# Reshaping a Helical Minibinder Against a Bradyrhizobium Transcriptional Regulator

Target, a transcriptional regulatory protein from Bradyrhizobium: MEKAGVRKRSPKGASRRAQVAKPARSASRAAPAGKPARPKLLASDDLSRSLGYRIRRAQLWVFRDVSRRLAAFDISPAQFSVLSVIEANPGVNQLAIAQSLSIERAGLGRLVDHLERRGLVQRSASAVNRRYYVLYVTQTGAALLGRLRPSIAESEKTLAARIGPRAYKELQRALSIFLQDT

Starting binder, a 92-residue minibinder: MSREEIKELAEELREDLEEFLEEGGSPEDAIMEWDERMDFDSEEGLYNTLAAMMYIKAEKLGMSMEEALEEVLENNPDLREFAERYLKRKRR

Here is the predicted structure of the unmutated complex.
Amino acid sequence: MEKAGVRKRSPKGASRRAQVAKPARSASRAAPAGKPARPKLLASDDLSRSLGYRIRRAQLWVFRDVSRRLAAFDISPAQFSVLSVIEANPGVNQLAIAQSLSIERAGLGRLVDHLERRGLVQRSASAVNRRYYVLYVTQTGAALLGRLRPSIAESEKTLAARIGPRAYKELQRALSIFLQDT
Amino acid sequence: MSREEIKELAEELREDLEEFLEEGGSPEDAIMEWDERMDFDSEEGLYNTLAAMMYIKAEKLGMSMEEALEEVLENNPDLREFAERYLKRKRR
């Protein structure tokens, strides 16, 4: 296979509605009088009013901002979330993390393997039950989280400023119901 | 990995990522796809994540793609092992 390991030009998210074959010679290039809209909410009066769609758009915005900030430290959002949960709950097992973050167990296991190889997390095997390990953040992992916190706090400030402090607080409250899912 | 190998890999990653960006993707989407699938065994996922982390780091810190790639590989042993396997197969 020639450029074999990689030829996908798009991740899954980007490929869902990638191609629009229609010509771009619309004669109505006169700029609308209003402010520039976000590049098209394709076909979507009903869709754009959907709360589910808006939540997905908000998630995408937040994750892009967080991923950009975390990249300076060579860490992904999922890695950051797992590290944060382990730091807050020393000795937590993987099942509890998977349930808390709504992550599949097999995927979490591979993510924890990655963090351990990077020296950020330490497993302690239970001598009683070898199917379960307890997890701790290492000194290196704790130092990394400490350097990340200001950047992540700035991401939250940016989001709050973007949507307005009152709306931000009400949205946090409204969304907190989803933190109790198992 | 030699400096020449790092330079060659960085150029290839940059070219492929730029093609992806022209199609409307974002580097953050590649990282999020890796996170969503938790697919650290997929070579496609590893390749895309390596390209995205290199690109985002270079842009955010104002460093060259070569420098960014070198740092990403140093801090991510799984990505470094992938890169070494990938380059070996290209030479063969």

The stretch of target surface at issue was built mostly from helices. It offered nonpolar side chains (Leu60, Phe63, Ala71, Ala72, Leu108, Leu111) among many basic ones (Arg64, Arg68, Arg110, Arg117, Arg118), with His114 nearby. Loop residues, including Asp74, Ile75, Ser76 and Ile103, bordered it. The starting binder had no pose that could be trusted, so its contacts could not be read at the outset.

All structures here are models, and every verdict on binding rests on computed interface scores, not on experiments. Each variant was built from the incumbent, the best design up to that point, and replaced it only if predicted to bind better.

## 1. Leu61Asp and Asp78Gly

With Leu61Asp in helix 3 and Asp78Gly in helix 5 engineered into the binder, the target was predicted to find it a looser partner. The starting design stayed the incumbent. One swap put an acid where a large nonpolar side chain had been; the other removed an acidic side chain altogether. Neither the old nor the new residues had a reliably placed pose, so the contacts could not explain the loss or divide it between the two.

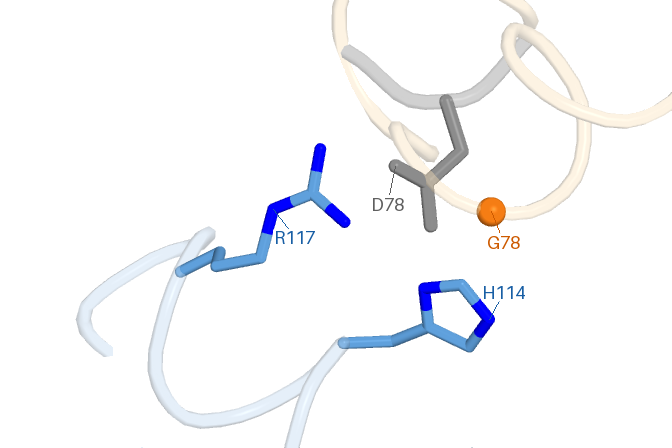
Close-up of Asp78Gly in the binder, with the old side chain in gray, the new residue in orange, and target residues His114 and Arg117 in blue. Each close-up shows one of several predicted models, with close polar atoms joined by dashes; the text goes by what most predictions agree on, which may be fewer bonds.

## 2. Phe40Tyr and Glu44Met

Phe40Tyr, in a loop, and Glu44Met, in helix 3 of the binder, were together predicted to strengthen binding to the target, and this variant became the incumbent. The earlier contacts were unknown. In the new model, binder Tyr40 rested against target Arg110 and Leu111, while Met44 lay against target Arg17 and Ala18. Tyrosine may have suited its mixed surroundings because it pairs an aromatic ring with a polar group, but the two swaps were not separated.

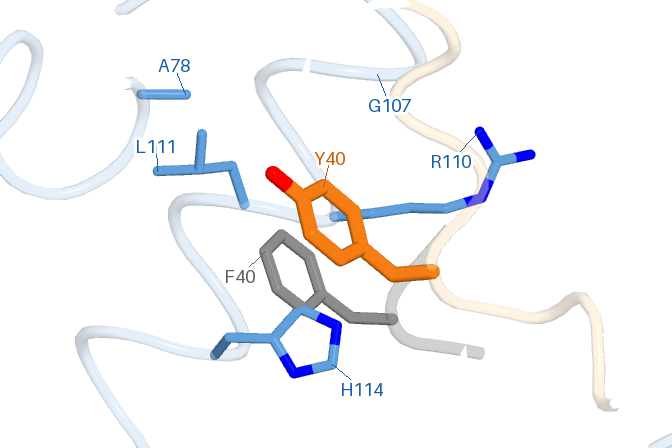
Close-up of Phe40Tyr in the binder, with target residues Ala78, Gly107, Arg110, Leu111 and His114.

## 3. Ala30Leu and Met44Glu

Carrying Ala30Leu in helix 2 and Met44Glu in helix 3, the binder was predicted to be far stronger than the incumbent, and it took over that role. Met44Glu restored the starting residue and gave up the contacts with target Arg17 and Ala18. Binder position 30 had no lasting contact with the target as alanine or as leucine. The pose also shifted. Direct contacts therefore did not account for the large gain; the bulkier Leu30 may have helped the binder's own packing, but that is a guess.

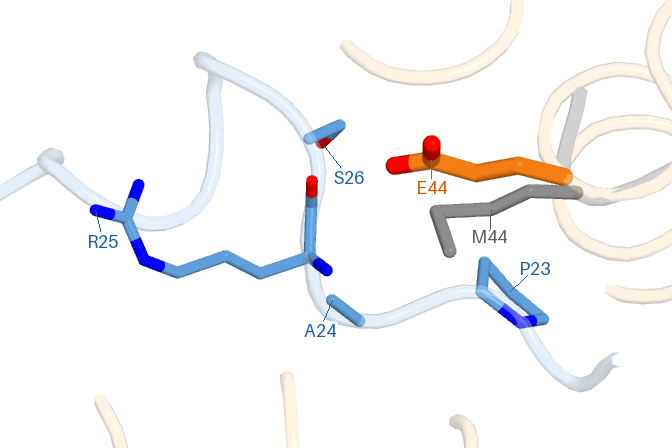
Close-up of Met44Glu, with the old binder laid onto the new pose, and target residues Pro23, Ala24, Arg25 and Ser26.

## 4. Met32Arg and Met53Phe

If Met32Arg in helix 2 and Met53Phe in helix 3 were both built in, the target was expected to find the binder a tighter partner. This variant became the incumbent. Binder Met32 had touched target Phe63 and Arg64; Arg32 lay on Leu60 and Phe63 but sat near the like charge of target Arg56. Binder residue 53 went from touching Ile75 alone to covering Ala71, Asp74 and Ile75, perhaps because phenylalanine offers a larger nonpolar surface. As the pose shifted, binder Trp34 gained packing on target Ser76, while binder Asn76 lost its hydrogen bonds to His114 and the backbone of Asp74. The pair's gain could not be assigned to either swap.

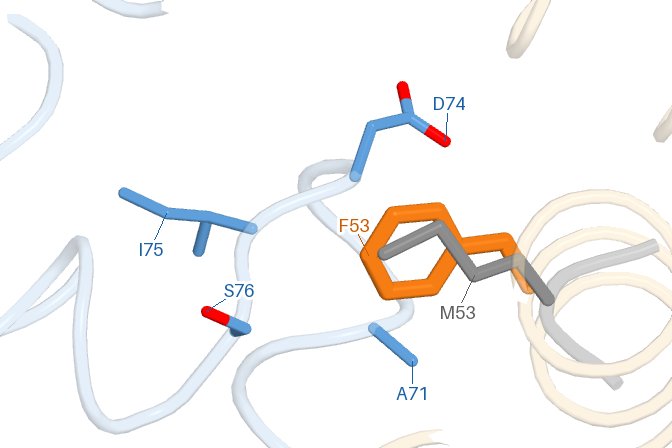
Close-up of Met53Phe in the binder, with target residues Ala71, Asp74, Ile75 and Ser76.

## 5. Trp34Tyr

Trp34Tyr, in helix 2 of the binder, was predicted to weaken binding to the target, so the incumbent stayed. Trp34 had packed against target Ser76 and His114. Tyr34 lost both and made only slight contact with target Gln79, in a shifted pose. This was a single swap, so the predicted loss belonged to it. The likely reason is size: tyrosine's smaller ring system covered less of the target.

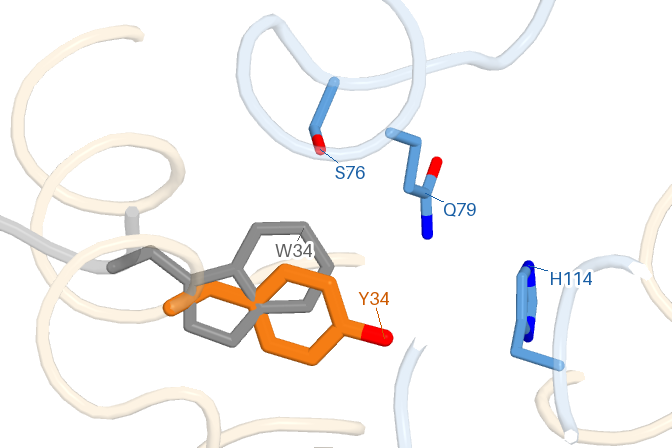
Close-up of Trp34Tyr in the binder, with target residues Ser76, Gln79 and His114.

## 6. Leu17Phe and Leu30Ile

Carrying Leu17Phe in helix 1 and Leu30Ile in helix 2, the binder was probably weaker than the incumbent, which was kept. Neither position held a lasting contact with the target before or after, though the pose shifted. The contacts gave no explanation. Both swaps changed the shape of nonpolar side chains, so disturbed packing within the binder is possible, but nothing showed which swap mattered.

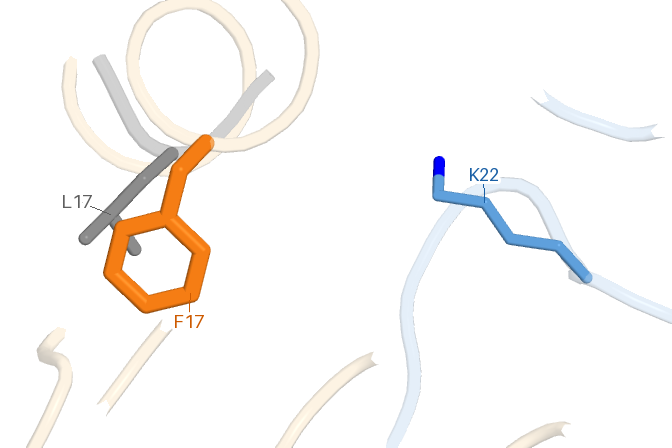
Close-up of Leu17Phe in the binder, with target residue Lys22.

## 7. Glu19Lys

With Glu19Lys engineered into helix 1, the target was predicted to find the binder an essentially unchanged partner, and the incumbent remained in place. The swap reversed a charge, yet neither Glu19 nor Lys19 had a steady contact with the target. The pose moved somewhat. With no partner close by, the charge at this position probably had little to act on.

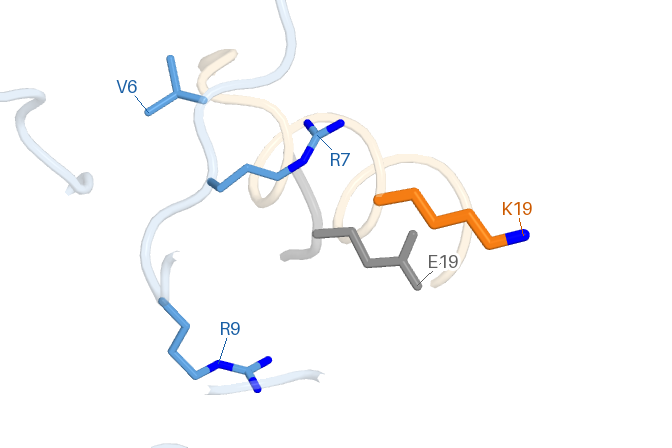
Close-up of Glu19Lys in the binder, with target residues Val6, Arg7 and Arg9.

## 8. Glu15Pro and Glu19Lys

Glu15Pro and Glu19Lys, both in helix 1 of the binder, were predicted to leave binding to the target about as it was. The incumbent was not replaced. Position 15 touched nothing on the target in either form, and Lys19 only grazed target Gln19. Elsewhere, binder Asn76 gained a hydrogen bond to target His114, but Trp34 lost its packing on Ser76 and binder Glu71 came near the like charge of target Asp74. These changes may roughly have cancelled out.

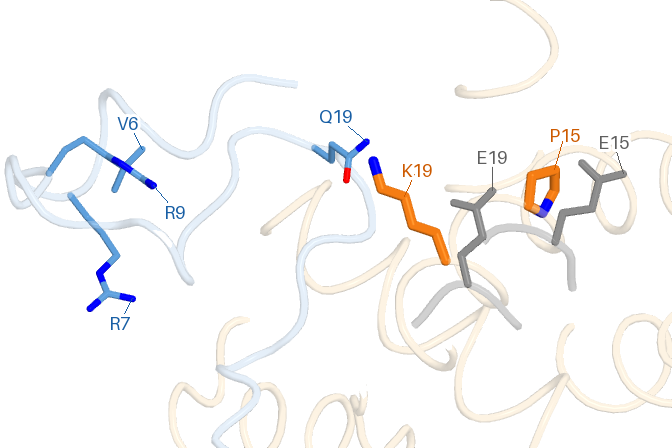
Close-up of Glu19Lys and Glu15Pro in the binder, with target residues Val6, Arg7, Arg9 and Gln19.

## 9. Glu19Asn and Glu28Leu

Carrying Glu19Asn in helix 1 and Glu28Leu in helix 2, the binder was predicted to be far weaker than the incumbent, which held its place. Glu19 had no lasting contact to lose. Glu28, by contrast, had packed against target Arg64, Ser67 and Arg68 and formed a salt bridge with Arg68. Uncharged leucine could not form that salt bridge, which may explain much of the drop. The variant had no dependable pose, however, and the two swaps were not tested apart.

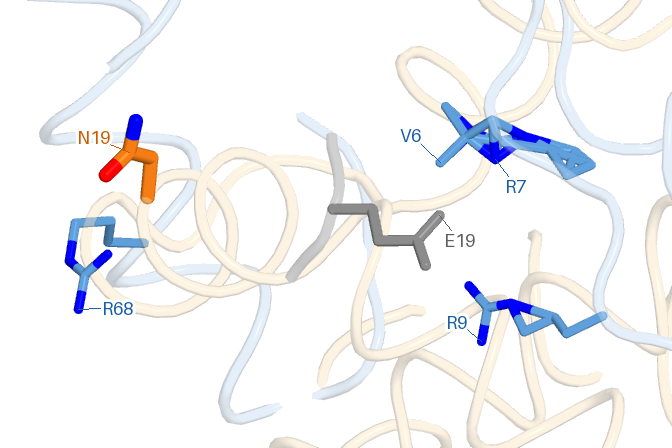
Close-up of Glu19Asn, with the variant laid onto the earlier design's pose, and target residues Val6, Arg7, Arg9 and Arg68.

## 10. Phe20Gln and Met38Pro

If Phe20Gln in helix 1 and Met38Pro in a loop were introduced together, the target was expected to find the binder a looser partner. The incumbent stood. Phe20 had only brushed target Ser28, whereas Gln20 packed on target Arg25. Met38 had more to lose: it had covered target Ile103, Gly107 and Leu111, and its backbone had hydrogen-bonded to Arg110. Pro38 kept only light contact with Glu104 and Arg110. The smaller proline probably covered less nonpolar surface, though the swaps came as a pair.

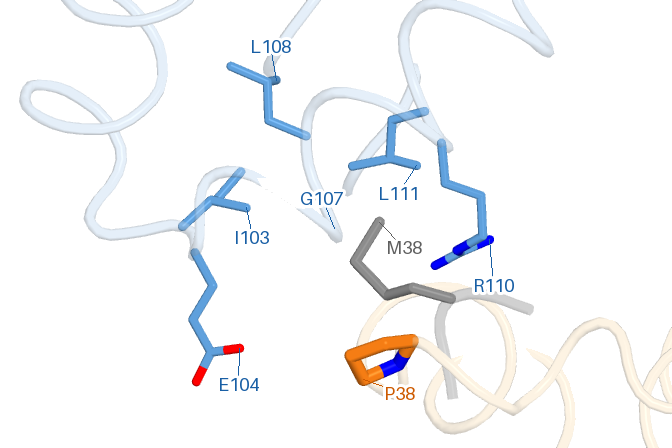
Close-up of Met38Pro in the binder, with target residues Ile103, Glu104, Gly107, Leu108, Arg110 and Leu111.

## 11. Glu28Arg and Arg32Glu

Glu28Arg and Arg32Glu, both in helix 2 of the binder, were predicted to weaken binding to the target greatly, and the incumbent was retained. Glu28 had made its salt bridge with target Arg68 and packed beside Arg64; an arginine there would bring like charge to a basic patch, a plausible cause of the loss. Arg32 had lain on Leu60 and Phe63, near Arg56. With no trustworthy pose for the variant, the fate of these contacts was unclear, as was each swap's share.

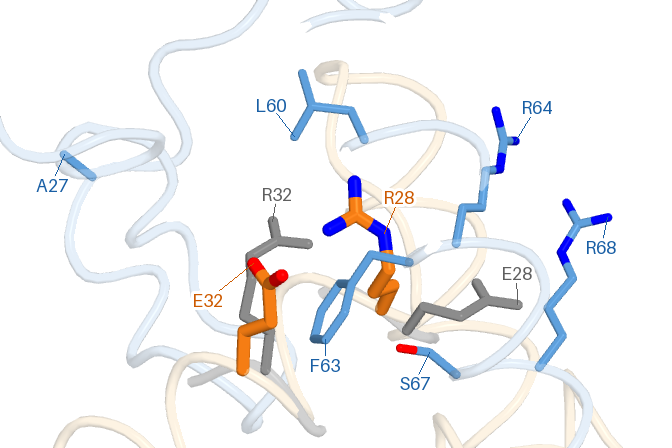
Close-up of Glu28Arg and Arg32Glu in the binder, with target residues Ala27, Leu60, Phe63, Arg64, Ser67 and Arg68.

## 12. Asp16Arg and Asp29His

Carrying Asp16Arg in helix 1 and Asp29His in helix 2, the binder was probably no different in strength from the incumbent, which was kept. Asp16 had lightly touched target Lys22; Arg16 lightly touched Val20 instead. Position 29 went from no steady contact to a faint one with target Arg17. The pose shifted, but only weak contacts changed hands at these positions, which fits the flat prediction.

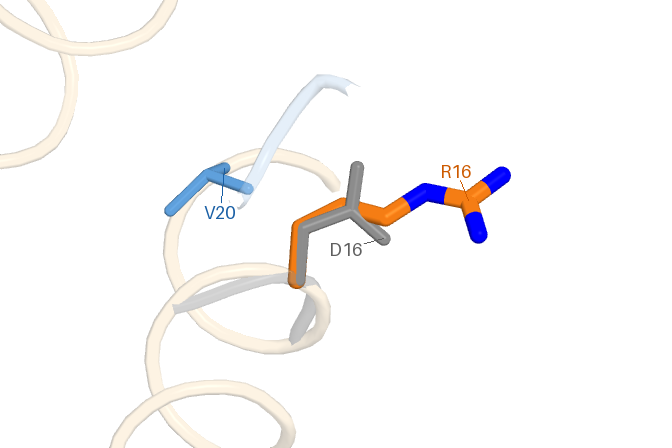
Close-up of Asp16Arg, with the old binder laid onto the new pose, and target residue Val20.

## 13. Asp39Ala and Phe53Trp

With Asp39Ala in a loop and Phe53Trp in helix 3 engineered in, the target was predicted to find the binder much the same partner as before. The incumbent stayed. Asp39 gave up a slight contact with target Arg110, but binder Asp41 gained a salt bridge with that arginine. Trp53 kept Phe53's contacts with Ala71, Asp74 and Ile75 and added Ser76. Meanwhile, Glu28 lost packing on target Arg68, and binder Pro77 lost packing on Arg118. Both aromatics seemed to suit position 53, with gains and losses elsewhere perhaps balancing.

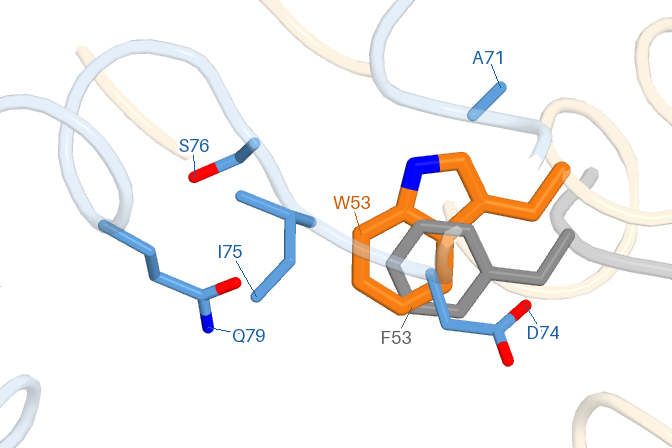
Close-up of Phe53Trp in the binder, with target residues Ala71, Asp74, Ile75, Ser76 and Gln79.

## 14. Phe20Leu

Phe20Leu, in helix 1 of the binder, was predicted to leave binding to the target nearly as it was, so the incumbent did not change. Phe20 had only skimmed target Ser28, and in the shifted pose Leu20 only skimmed target Lys8. One marginal contact replaced another, so the loss of the aromatic ring probably cost little here.

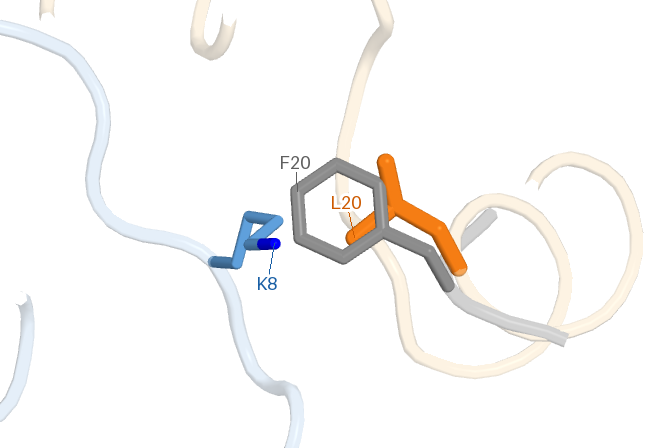
Close-up of Phe20Leu, with the old binder laid onto the new pose, and target residue Lys8.

## 15. Arg32Met

Carrying Arg32Met in helix 2, the binder was predicted to be stronger than the incumbent and replaced it. This swap restored the starting residue at position 32. Arg32 had packed on target Leu60 and Phe63 while sitting near the like charge of Arg56; Met32 packed on Phe63 and Arg64 without bringing a charge of its own. Relief from that repulsion is a likely reason. Because the swap was made alone, the predicted gain was its own.

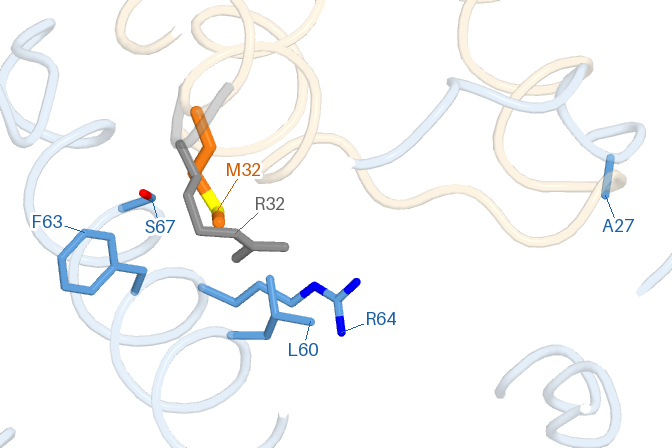
Close-up of Arg32Met in the binder, with target residues Ala27, Leu60, Phe63, Arg64 and Ser67.

## 16. Glu19Thr and Arg89Trp

If Glu19Thr in helix 1 and Arg89Trp in helix 5 were built in, the target was expected to find the binder a looser partner. The incumbent remained. Neither position had a steady contact with the target before or after. With the pose shifted, binder Asp41 packed on target Arg110 but lost its hydrogen bond to His114. That lost polar contact may have contributed, but neither swap could be singled out.

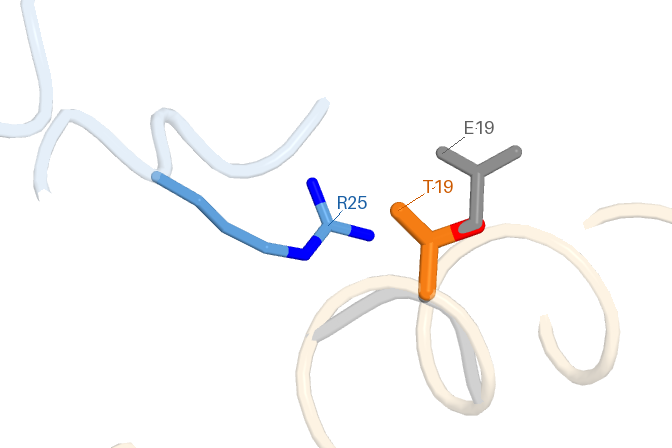
Close-up of Glu19Thr, with the old binder laid onto the new pose, and target residue Arg25.

## 17. Asp41Asn and Tyr86Leu

Asp41Asn, in a loop, and Tyr86Leu, in helix 5 of the binder, were predicted to leave binding to the target about level, and the incumbent was kept. Asn41 preserved the hydrogen bond to target His114, as a polar side chain of similar size plausibly could. Position 86 had no lasting contact in either form. Elsewhere, binder Asp39 gained a salt bridge with target Arg110, without a clear predicted benefit.

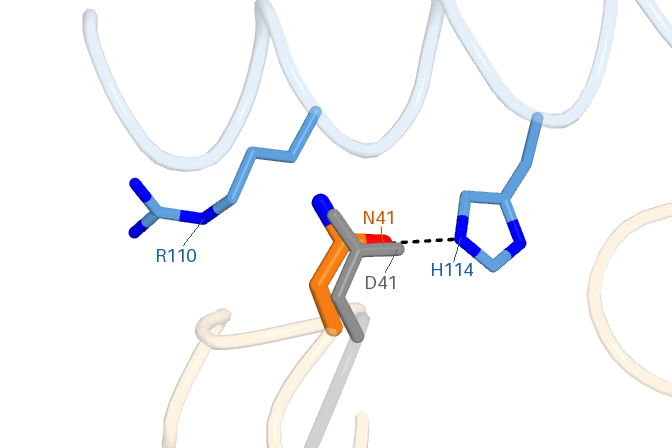
Close-up of Asp41Asn in the binder, with target residues Arg110 and His114.

## 18. Leu13Gln and Ile56Leu

Carrying Leu13Gln in helix 1 and Ile56Leu in helix 3, the binder was predicted to be far weaker than the incumbent, which was kept. Ile56 had packed on target Arg68 and Ala71, and Leu56 held neither contact. Leu13 had not touched the target, nor did Gln13. The pose itself was different, so the lost contacts may be a result of that change rather than its cause. Replacing nonpolar Leu13 with a polar residue might have upset the binder's own packing, but the pair left this open.

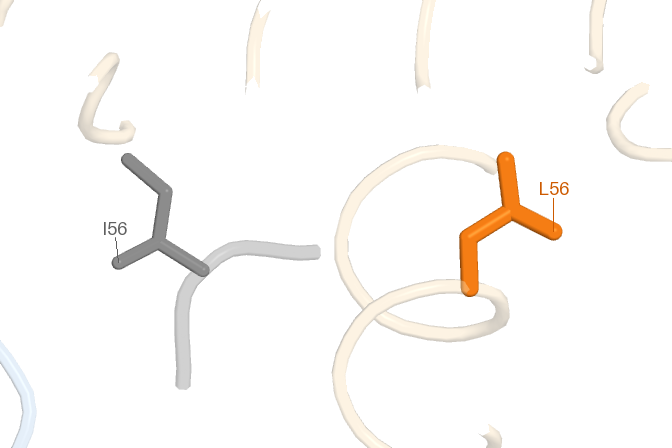
Close-up of Ile56Leu, with the old binder laid onto the new pose and no target residue close enough to be drawn.

## The final design

The best design overall was the Arg32Met variant. It differed from the starting binder by Ala30Leu, Phe40Tyr and Met53Phe, and was predicted to bind far better.

Final binder: MSREEIKELAEELREDLEEFLEEGGSPEDLIMEWDERMDYDSEEGLYNTLAAFMYIKAEKLGMSMEEALEEVLENNPDLREFAERYLKRKRR

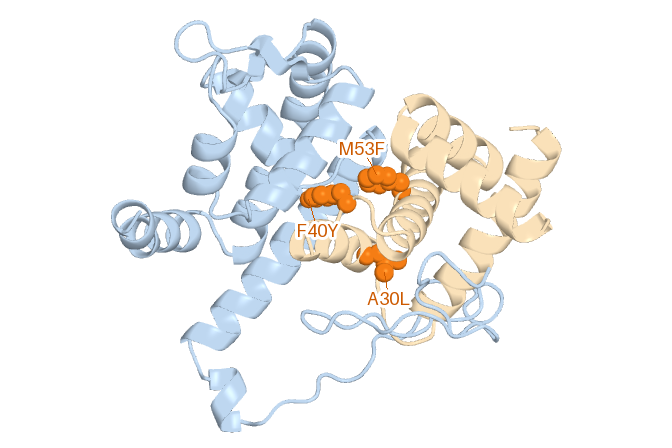
The whole final complex, with the target in pale blue, the binder in pale orange, and the side chains that differ from the start shown as orange spheres.

## What this target wants from a binder

The predictions favored a binder that set acidic side chains against the target's basic patches and nonpolar or aromatic ones between them. In the final model, binder Glu28 paired with target Arg68, Asp29 with Arg64, and Asp78 with Arg117. Position 28 seemed to need its acid: both variants that replaced it fell far, though each carried a second swap.

Position 32 favored an uncharged, nonpolar side chain. Methionine was predicted to beat arginine there when swapped alone, so added positive charge near target Arg56 is best avoided. Position 34 favored tryptophan, which covered Ser76 and His114 better than tyrosine. Position 53 favored a large aromatic against Ala71, Asp74 and Ile75, with phenylalanine and tryptophan looking comparable.

In the loop, Met38 covered Ile103 and Gly107, and proline looked like a poor substitute, though it was tested only alongside another swap. Tyr40 packed on Arg110, Leu111 and His114. At position 41, a polar side chain able to hydrogen-bond to His114 appeared sufficient. Ile56, against Arg68 and Ala71, is best left alone until it is tested by itself.

Positions 16, 20 and 29 tolerated some swaps, as did 15 and 19, so they look like poor places to seek large gains. Leu30 is a caution against judging by contacts alone: it touched no target residue, yet arrived with the largest single-step improvement, alongside Met44Glu.